User: A phenylalanine sits between a glutamate and a lysine on a helix of my target, a DUF1476 domain-containing protein from Alphaproteobacteria. What would suit a minibinder against this surface?

Target: MGGFDDREKLEESGFSYSQELEFKIYARRARLLGLWAAEKIGLTGQDAENYAKTVVSSDLKEPGHQDLLDKIRADFSSHEVSISDHRLKLEAQKMYEIAKKQILTGE

Starting binder: MDDDDDEFLKLLMKWFMAFLRRRRGARGGNPPTDSIDEDELKAIAKSIFRDVFPPDDDAKAKKQ

Backbone model:
Amino acid sequence: MGGFDDREKLEESGFSYSQELEFKIYARRARLLGLWAAEKIGLTGQDAENYAKTVVSSDLKEPGHQDLLDKIRADFSSHEVSISDHRLKLEAQKMYEIAKKQILTGE
Amino acid sequence: MDDDDDEFLKLLMKWFMAFLRRRRGARGGNPPTDSIDEDELKAIAKSIFRDVFPPDDDAKAKKQ
């Protein structure tokens, strides 16, 4: 009884756990990229945290990855911060790898 | 604690459910959000919030 129930629960847990981890990684990436962008704009402390929350909200509201970059690009333009499209995409990938590592290790 | 954090937790719950629905919709399956217990969903949202927005920056106490 317990052996079969444990195996079935582990499979369900693994599936649900995997989806939860993936969502956390995307949300953490958006926050990390938002904090990086906030620093470039000159925000610190709570202002940087608030900005990062807006970036996370924008990324999670619509599942498109382009919306995240478009928001940051617009905010950089409004604050006279220059960045190439190539550089922005590299930072986003870097933040994804960092977020994945942090979520998987419990940091 | 703050009203802004509470509102953000509600948005996280909504986005997490939409994230799950998107995966189910892509497979053509049933939406999972109707069967999730509300207390369980709140616990998941709080876990996500703490993992995504760790309090370390505020907890470091920049007093000086």
């Amino acid at each position: 009884m317990g052996g079969f129930d444990d195996r079935e629960k582990l499979e369900e847990s693994g599936f649900s756990y995997s989806q939860e981890l993936e969502f956390k990684i995307y949300a953490r990436r958006a926050r990390l990229l938002g904090l990086w962008a906030a620093e470039k704009i000159g925000l610190t402390g709570q202002d940087a945290e608030n900005y990062a929350k807006t970036v996370v909200s924008s990324d999670l509201k619509e599942p498109g990855h382009q919306d995240l970059l478009d928001k940051i690009r617009a905010d950089f333009s409004s604050h006279e911060v220059s960045i190439s499209d190539h550089r922005l995409k590299l930072e986003a990938q870097k933040m994804y790898e960092i977020a994945k590592k942090q979520i998987l290790t419990g940091e | 604690m703050d009203d802004d954090d509470d509102e953000f937790l509600k948005l996280l719950m909504k986005w997490f459910m939409a994230f799950l629905r998107r995966r189910r919709g892509a497979r053509g399956g049933n939406p999972p959000t109707d069967s999730i217990d509300e207390d369980e969903l709140k616990a998941i949202a709080k876990s996500i919030f703490r993992d995504v927005f760790p309090p370390d920056d505020d907890a470091k106490a920049k007093k000086q």

Model: That residue is the target's F23. All structures and binding outcomes here are computed predictions, not measurements. Each trial is compared with the reference, the best design so far.

User: What does D5F/D51Y/D57F do?

Model: It makes an aspartate in each binder helix aromatic. The starting design has no reliable placement on the target, so their contacts are unknown. The change is expected to hurt. The variant cannot be placed either, leaving the cause unclear.

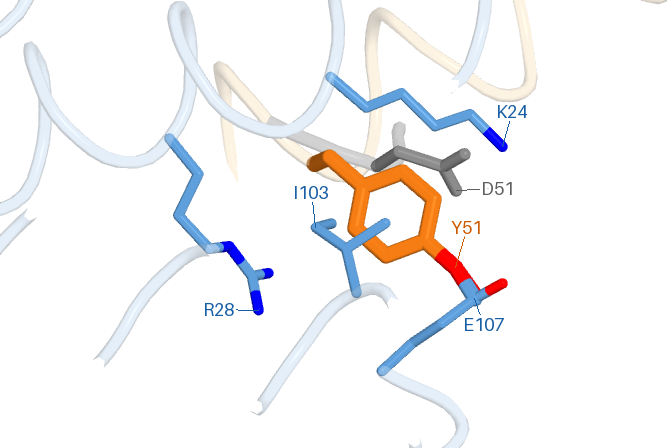
D51Y with target K24, R28, I103 and E107, showing the old side chain in gray, the new in orange and target residues in blue. Each close-up shows one of several predicted models, with close polar atoms joined by dashes; a bond that most other predictions lack is treated as absent in the text.

User: And K10R/D37T/P55A?

Model: These alter the first helix and two loop positions, again with no known contacts. The trio is expected to help and becomes the reference. The binder now has a defined position, although none of the new residues steadily touches the target. An effect on its own fold is possible.

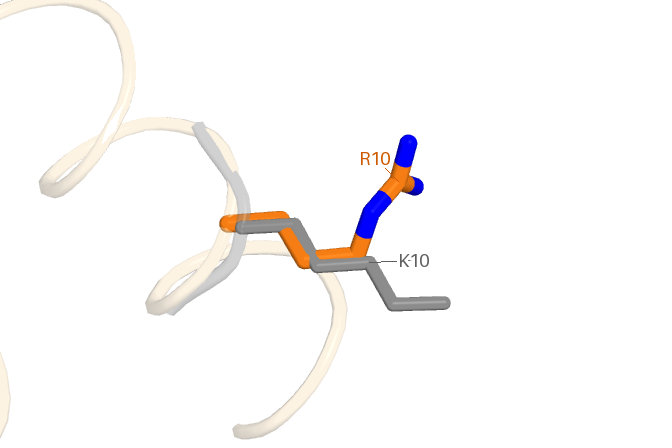
K10R, with no target residue near enough to draw.

User: How about L11K/F16L/R24A?

Model: In the binder's first helix, L11 has no steady partner, F16 rests against target E20 and F23, and R24 grazes target F15. Replacing them is expected to hurt. The placement becomes uncertain, perhaps partly because leucine cannot reproduce the ring's broad contact.

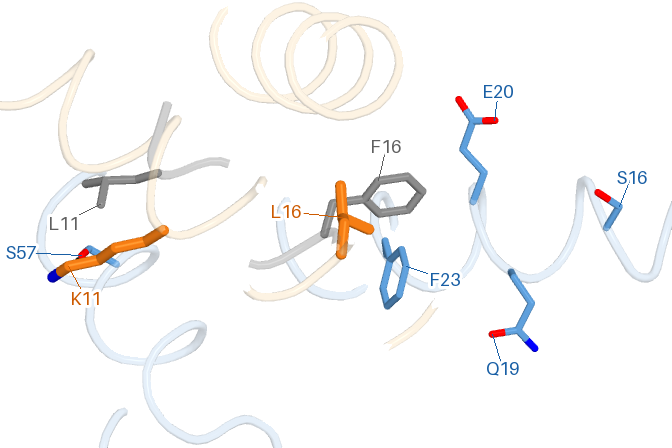
F16L and L11K with target S16, Q19, E20, F23 and S57.

User: What about F16T/I36V/F49L?

Model: Besides F16, this changes loop residue I36, which brushes target S16, and second-helix F49, which lacks a lasting contact. The set is expected to hurt, and no dependable complex emerges. Both trials that remove the ring at position 16 fare worse, though neither isolates it.

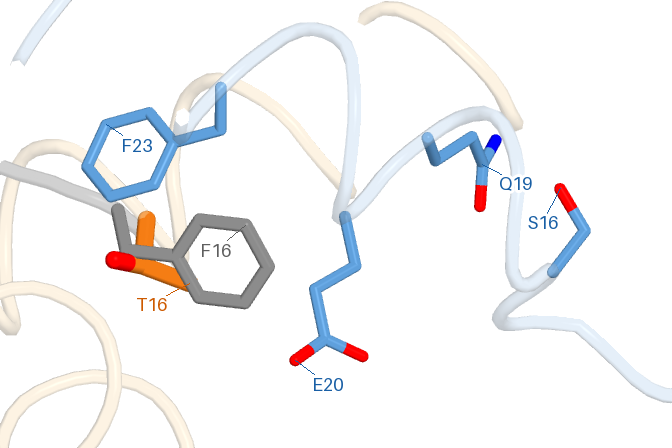
F16T with target S16, Q19, E20 and F23.

User: What does I44S do alone?

Model: I44, in the binder's second helix, leans on target E20. The substitution is expected to make little difference, so the reference stays. Serine only skims target F15 and E20, suggesting that bulk here is dispensable.

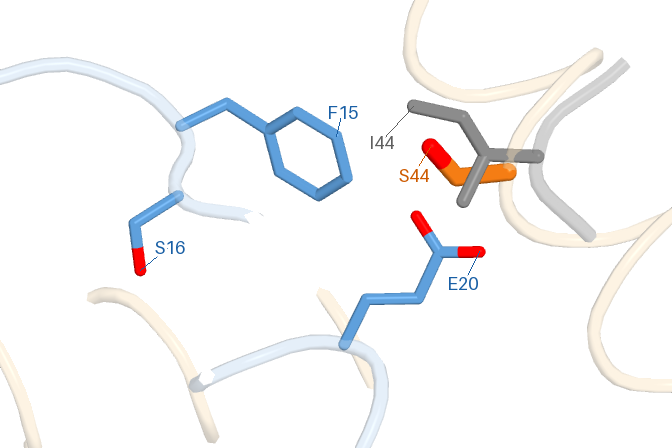
I44S with target F15, S16 and E20.

User: And W15D/F16Y/P54W/D56R?

Model: Binder W15 lies against target F23, L60 and K61, and F16 against target E20 and F23. In a binder loop, P54 grazes target R31, while D56 has no steady partner. The expected effect is about neutral, and nothing is kept. Binder D15 retains only target L60, but Y16 keeps the ring's contacts and hydrogen-bonds to the backbone of target E20. Binder V52 and W54 gain backbone hydrogen bonds to target R28, so gains may offset losses.

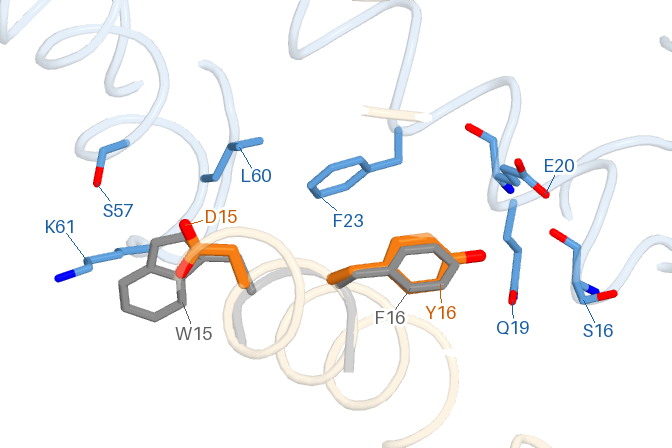
W15D and F16Y with target S16, Q19, E20, F23, S57, L60 and K61.

User: What happens with F8L/L20H/I44V?

Model: These helical residues meet target V56, Q19 and E20, respectively. The substitutions are expected to hurt, and the binder loses its clear placement. Since position 44 tolerates serine, the smaller residue at 8 or the more polar one at 20 seems likelier to be responsible.

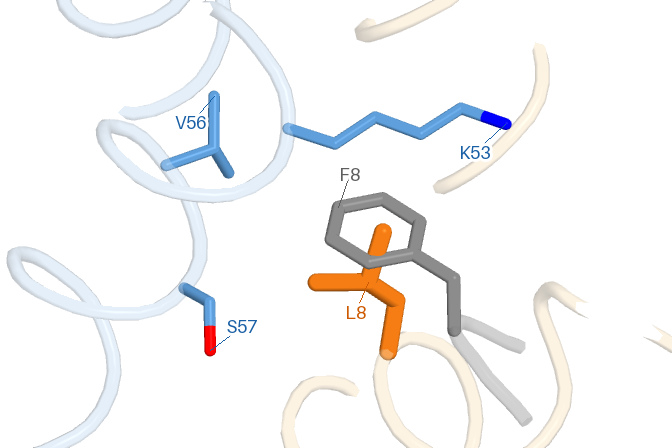
F8L with target K53, V56 and S57.

User: How does G29L/P54D/K63L fare?

Model: All three sit in loops, and only P54 reaches the target, lightly, at R31. This combination is expected to help and is carried forward. The new side chains make no steady contacts, but binder D56 gains a salt bridge to target R31, and a backbone hydrogen bond to target R28 shifts from binder D51 to V52. Removing proline may let the loop settle beside these arginines.

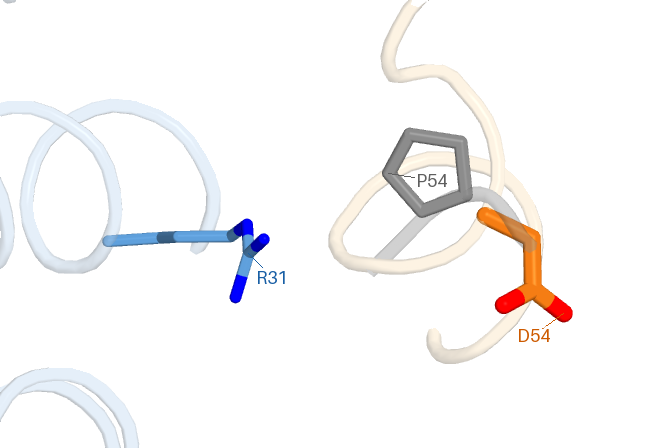
P54D with target R31.

User: And P32E by itself?

Model: This loop proline has no regular target contact. Glutamate is expected to help, giving a new reference. It finds no partner either, and binder D56 loses its salt bridge to target R31, so the contacts do not explain the gain.

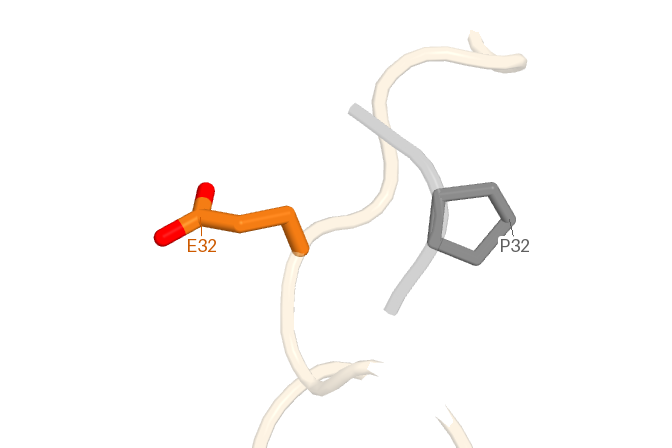
P32E, with the old binder laid onto the new pose and no target residue close enough to draw.

User: What about L12F/F19M/S35A?

Model: In the binder's first helix, L12 brushes target F23 and L60, while F19 nestles among target Q19, E22, F23 and Y26. Loop residue S35 hydrogen-bonds to target E12. The trial is expected to hurt badly. The complex becomes uncertain, possibly because flexible methionine replaces a well-fitted ring, or because phenylalanine crowds position 12.

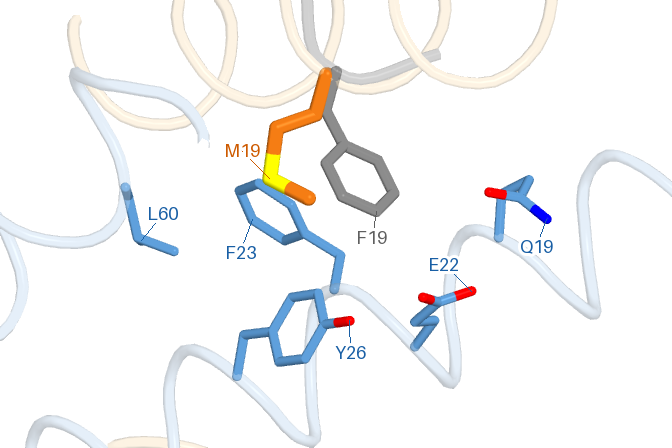
F19M laid onto the earlier design's pose, with target Q19, E22, F23, Y26 and L60.

User: And F8M/M13E/R27A/S35A?

Model: Binder F8 touches target K53, R27 touches target F15, and S35 bonds to target E12; M13 has no steady partner. Together the substitutions are expected to help, and all are kept. M8 and A27 preserve those contacts, while A35 only grazes target E12. Binder L12 settles against target L60, F19 trades target Y26 for P63, R22 hydrogen-bonds to the backbone of target K61, and W15 loses target S57. No single substitution can be credited, but S35A now looks an unlikely cause of the previous setback.

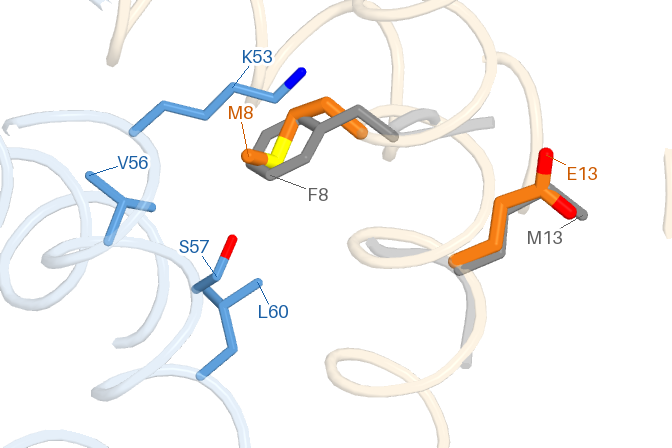
F8M and M13E with target K53, V56, S57 and L60.

User: What does I36L/S47L/F53N do?

Model: Binder I36 skims target S16. In the second helix, S47 hydrogen-bonds to target K24, and F53 lies against target R31 and V56. This is expected to hurt severely, with no trustworthy placement left. Leucine's side chain cannot make that hydrogen bond, and asparagine offers little nonpolar surface; either could matter.

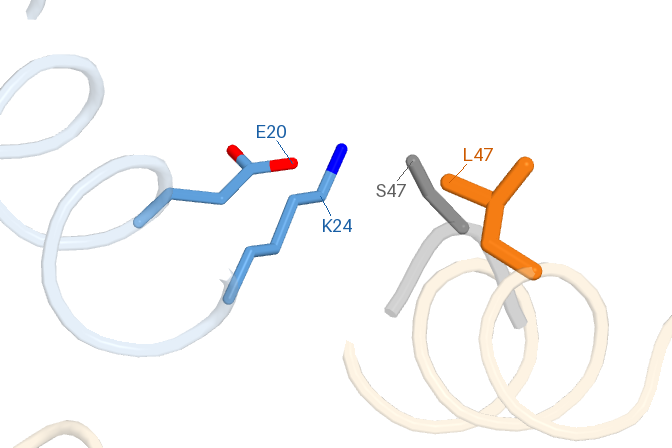
S47L laid onto the earlier design's pose, with target E20 and K24.

User: How about L12V/F16Y/K60P?

Model: Binder L12 contacts target L60, F16 contacts target E20 and F23, and third-helix K60 has no steady partner. These substitutions are expected to hurt greatly. V12 loses contact, Y16 keeps both partners, and P60 grazes target Q102. Binder W15, F19 and R22 rearrange, with R22 losing its hydrogen bond. Since tyrosine appears in a neutral trial, suspicion falls more on the shorter valine or the helix-breaking proline.

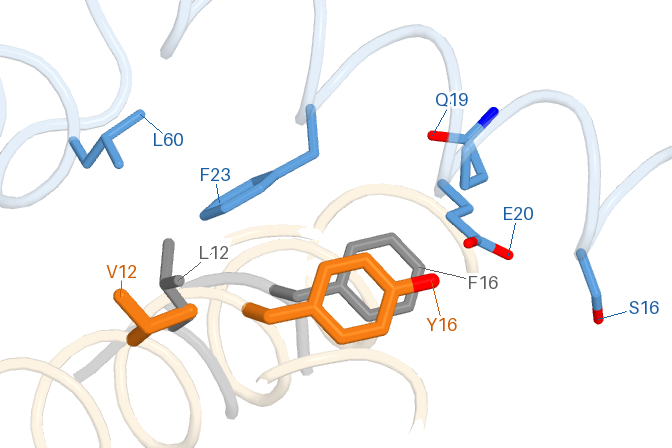
F16Y and L12V with target S16, Q19, E20, F23 and L60.

User: And M1Q/D39S/K60I?

Model: These lie at the binder's N-terminus and in its second and third helices, none steadily touching the target. The set is expected to help and becomes the reference. The new residues also lack partners. Binder L12 moves from target L60 to F23, while W15 and F19 regain target S57 and Y26, respectively. Binder R22 loses its bond to target K61, and V52 its packing against target R28. Better seating of the first helix might explain the gain.

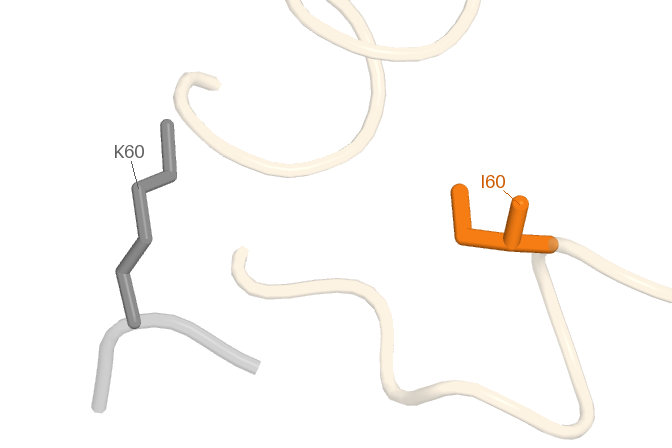
K60I, with the old binder laid onto the new pose and no target residue within drawing range.

User: What happens with F19L/L20V/L29A/S47A?

Model: Binder F19 sits among target Q19, E22, F23 and Y26, and L20 meets target F15 and Q19. Binder L29 now reaches target F15, and S47 bonds to target K24. Shrinking all four is expected to hurt considerably. L19 and V20 keep only target Q19, A29 loses contact, and A47 just brushes target E20 and K24. Binder R23 loses its hydrogen bond to target Q19, R24 its salt bridge to target E12, and W15 its contact with target S57. New contacts from binder M8 and L11 around target V56 and S57 apparently cannot compensate.

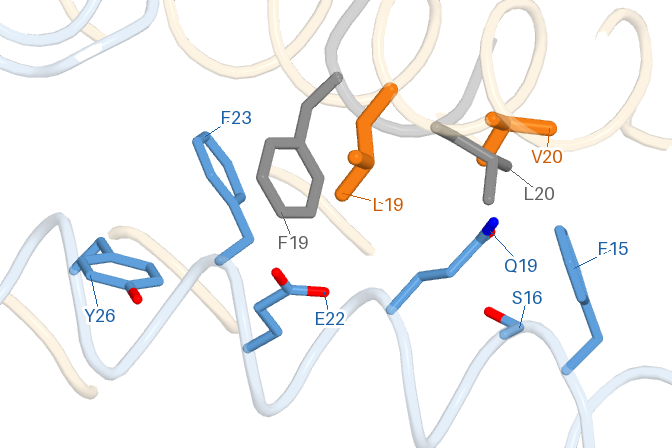
F19L and L20V with target F15, S16, Q19, E22, F23 and Y26.

User: And R23Y/R24K/I44L/F53Q?

Model: Binder R23 hydrogen-bonds to target Q19 and forms a salt bridge with target E22, while R24 pairs with target E12 and rests on target F15. Binder I44 touches target E20, and F53 touches target R31, K53 and V56. The change is expected to hurt sharply, and no reliable arrangement remains. Losing the charge at 23 may contribute, as may losing the ring at 53, which goes in two large setbacks.

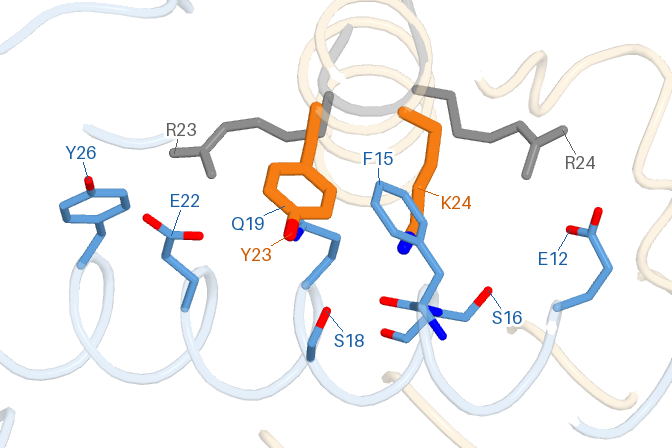
R23Y and R24K laid onto the earlier design's pose, with target E12, F15, S16, S18, Q19, E22 and Y26.

User: Which design comes out best?

Model: It combines K10R/D37T/P55A, G29L/P54D/K63L, P32E, F8M/M13E/R27A/S35A and M1Q/D39S/K60I. It is predicted to be far better than the start, with a confidently modelled interface.

Final binder: QDDDDDEMLRLLEKWFMAFLRRRRGAAGLNPETDAITESELKAIAKSIFRDVFDADDDAIAKLQ

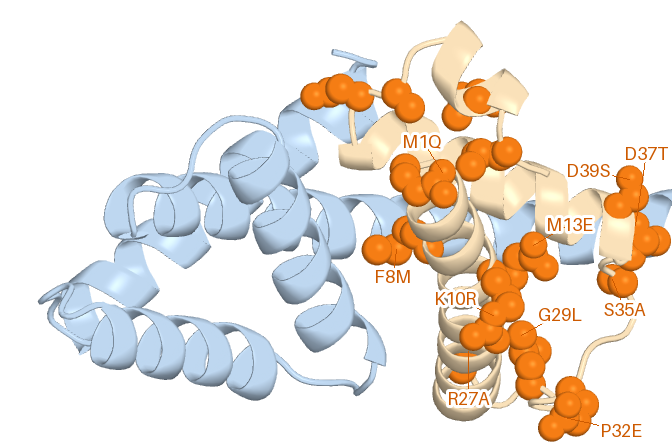
The final complex, with the target pale blue, the binder pale orange and side chains that differ from the start as orange spheres.

User: What does this target want from a binder?

Model: The predictions favor a helix that surrounds target F23 with large nonpolar side chains: leucine at binder position 12 and aromatics at 15, 16 and 19. Binder L20, A27 and L29 cover target F15, while the second helix supplies I48 against target F23 and K24, and F53 against target R31, K53 and V56.

Around that core, they favor complementary charges. Binder R23 and R24 meet target E22 and E12, binder D5 and D51 meet target K53 and K24, and binder D54 meets target R28 and R31. Binder S47 and the backbone at 51 and 52 add hydrogen bonds.

They disfavor combinations that remove the rings at binder positions 16, 19 or 53 or shorten the leucines at 12 or 20, though no trial isolates these effects. Position 44 tolerates serine, and the predicted gains come mostly from substitutions outside the core that leave its aromatics intact.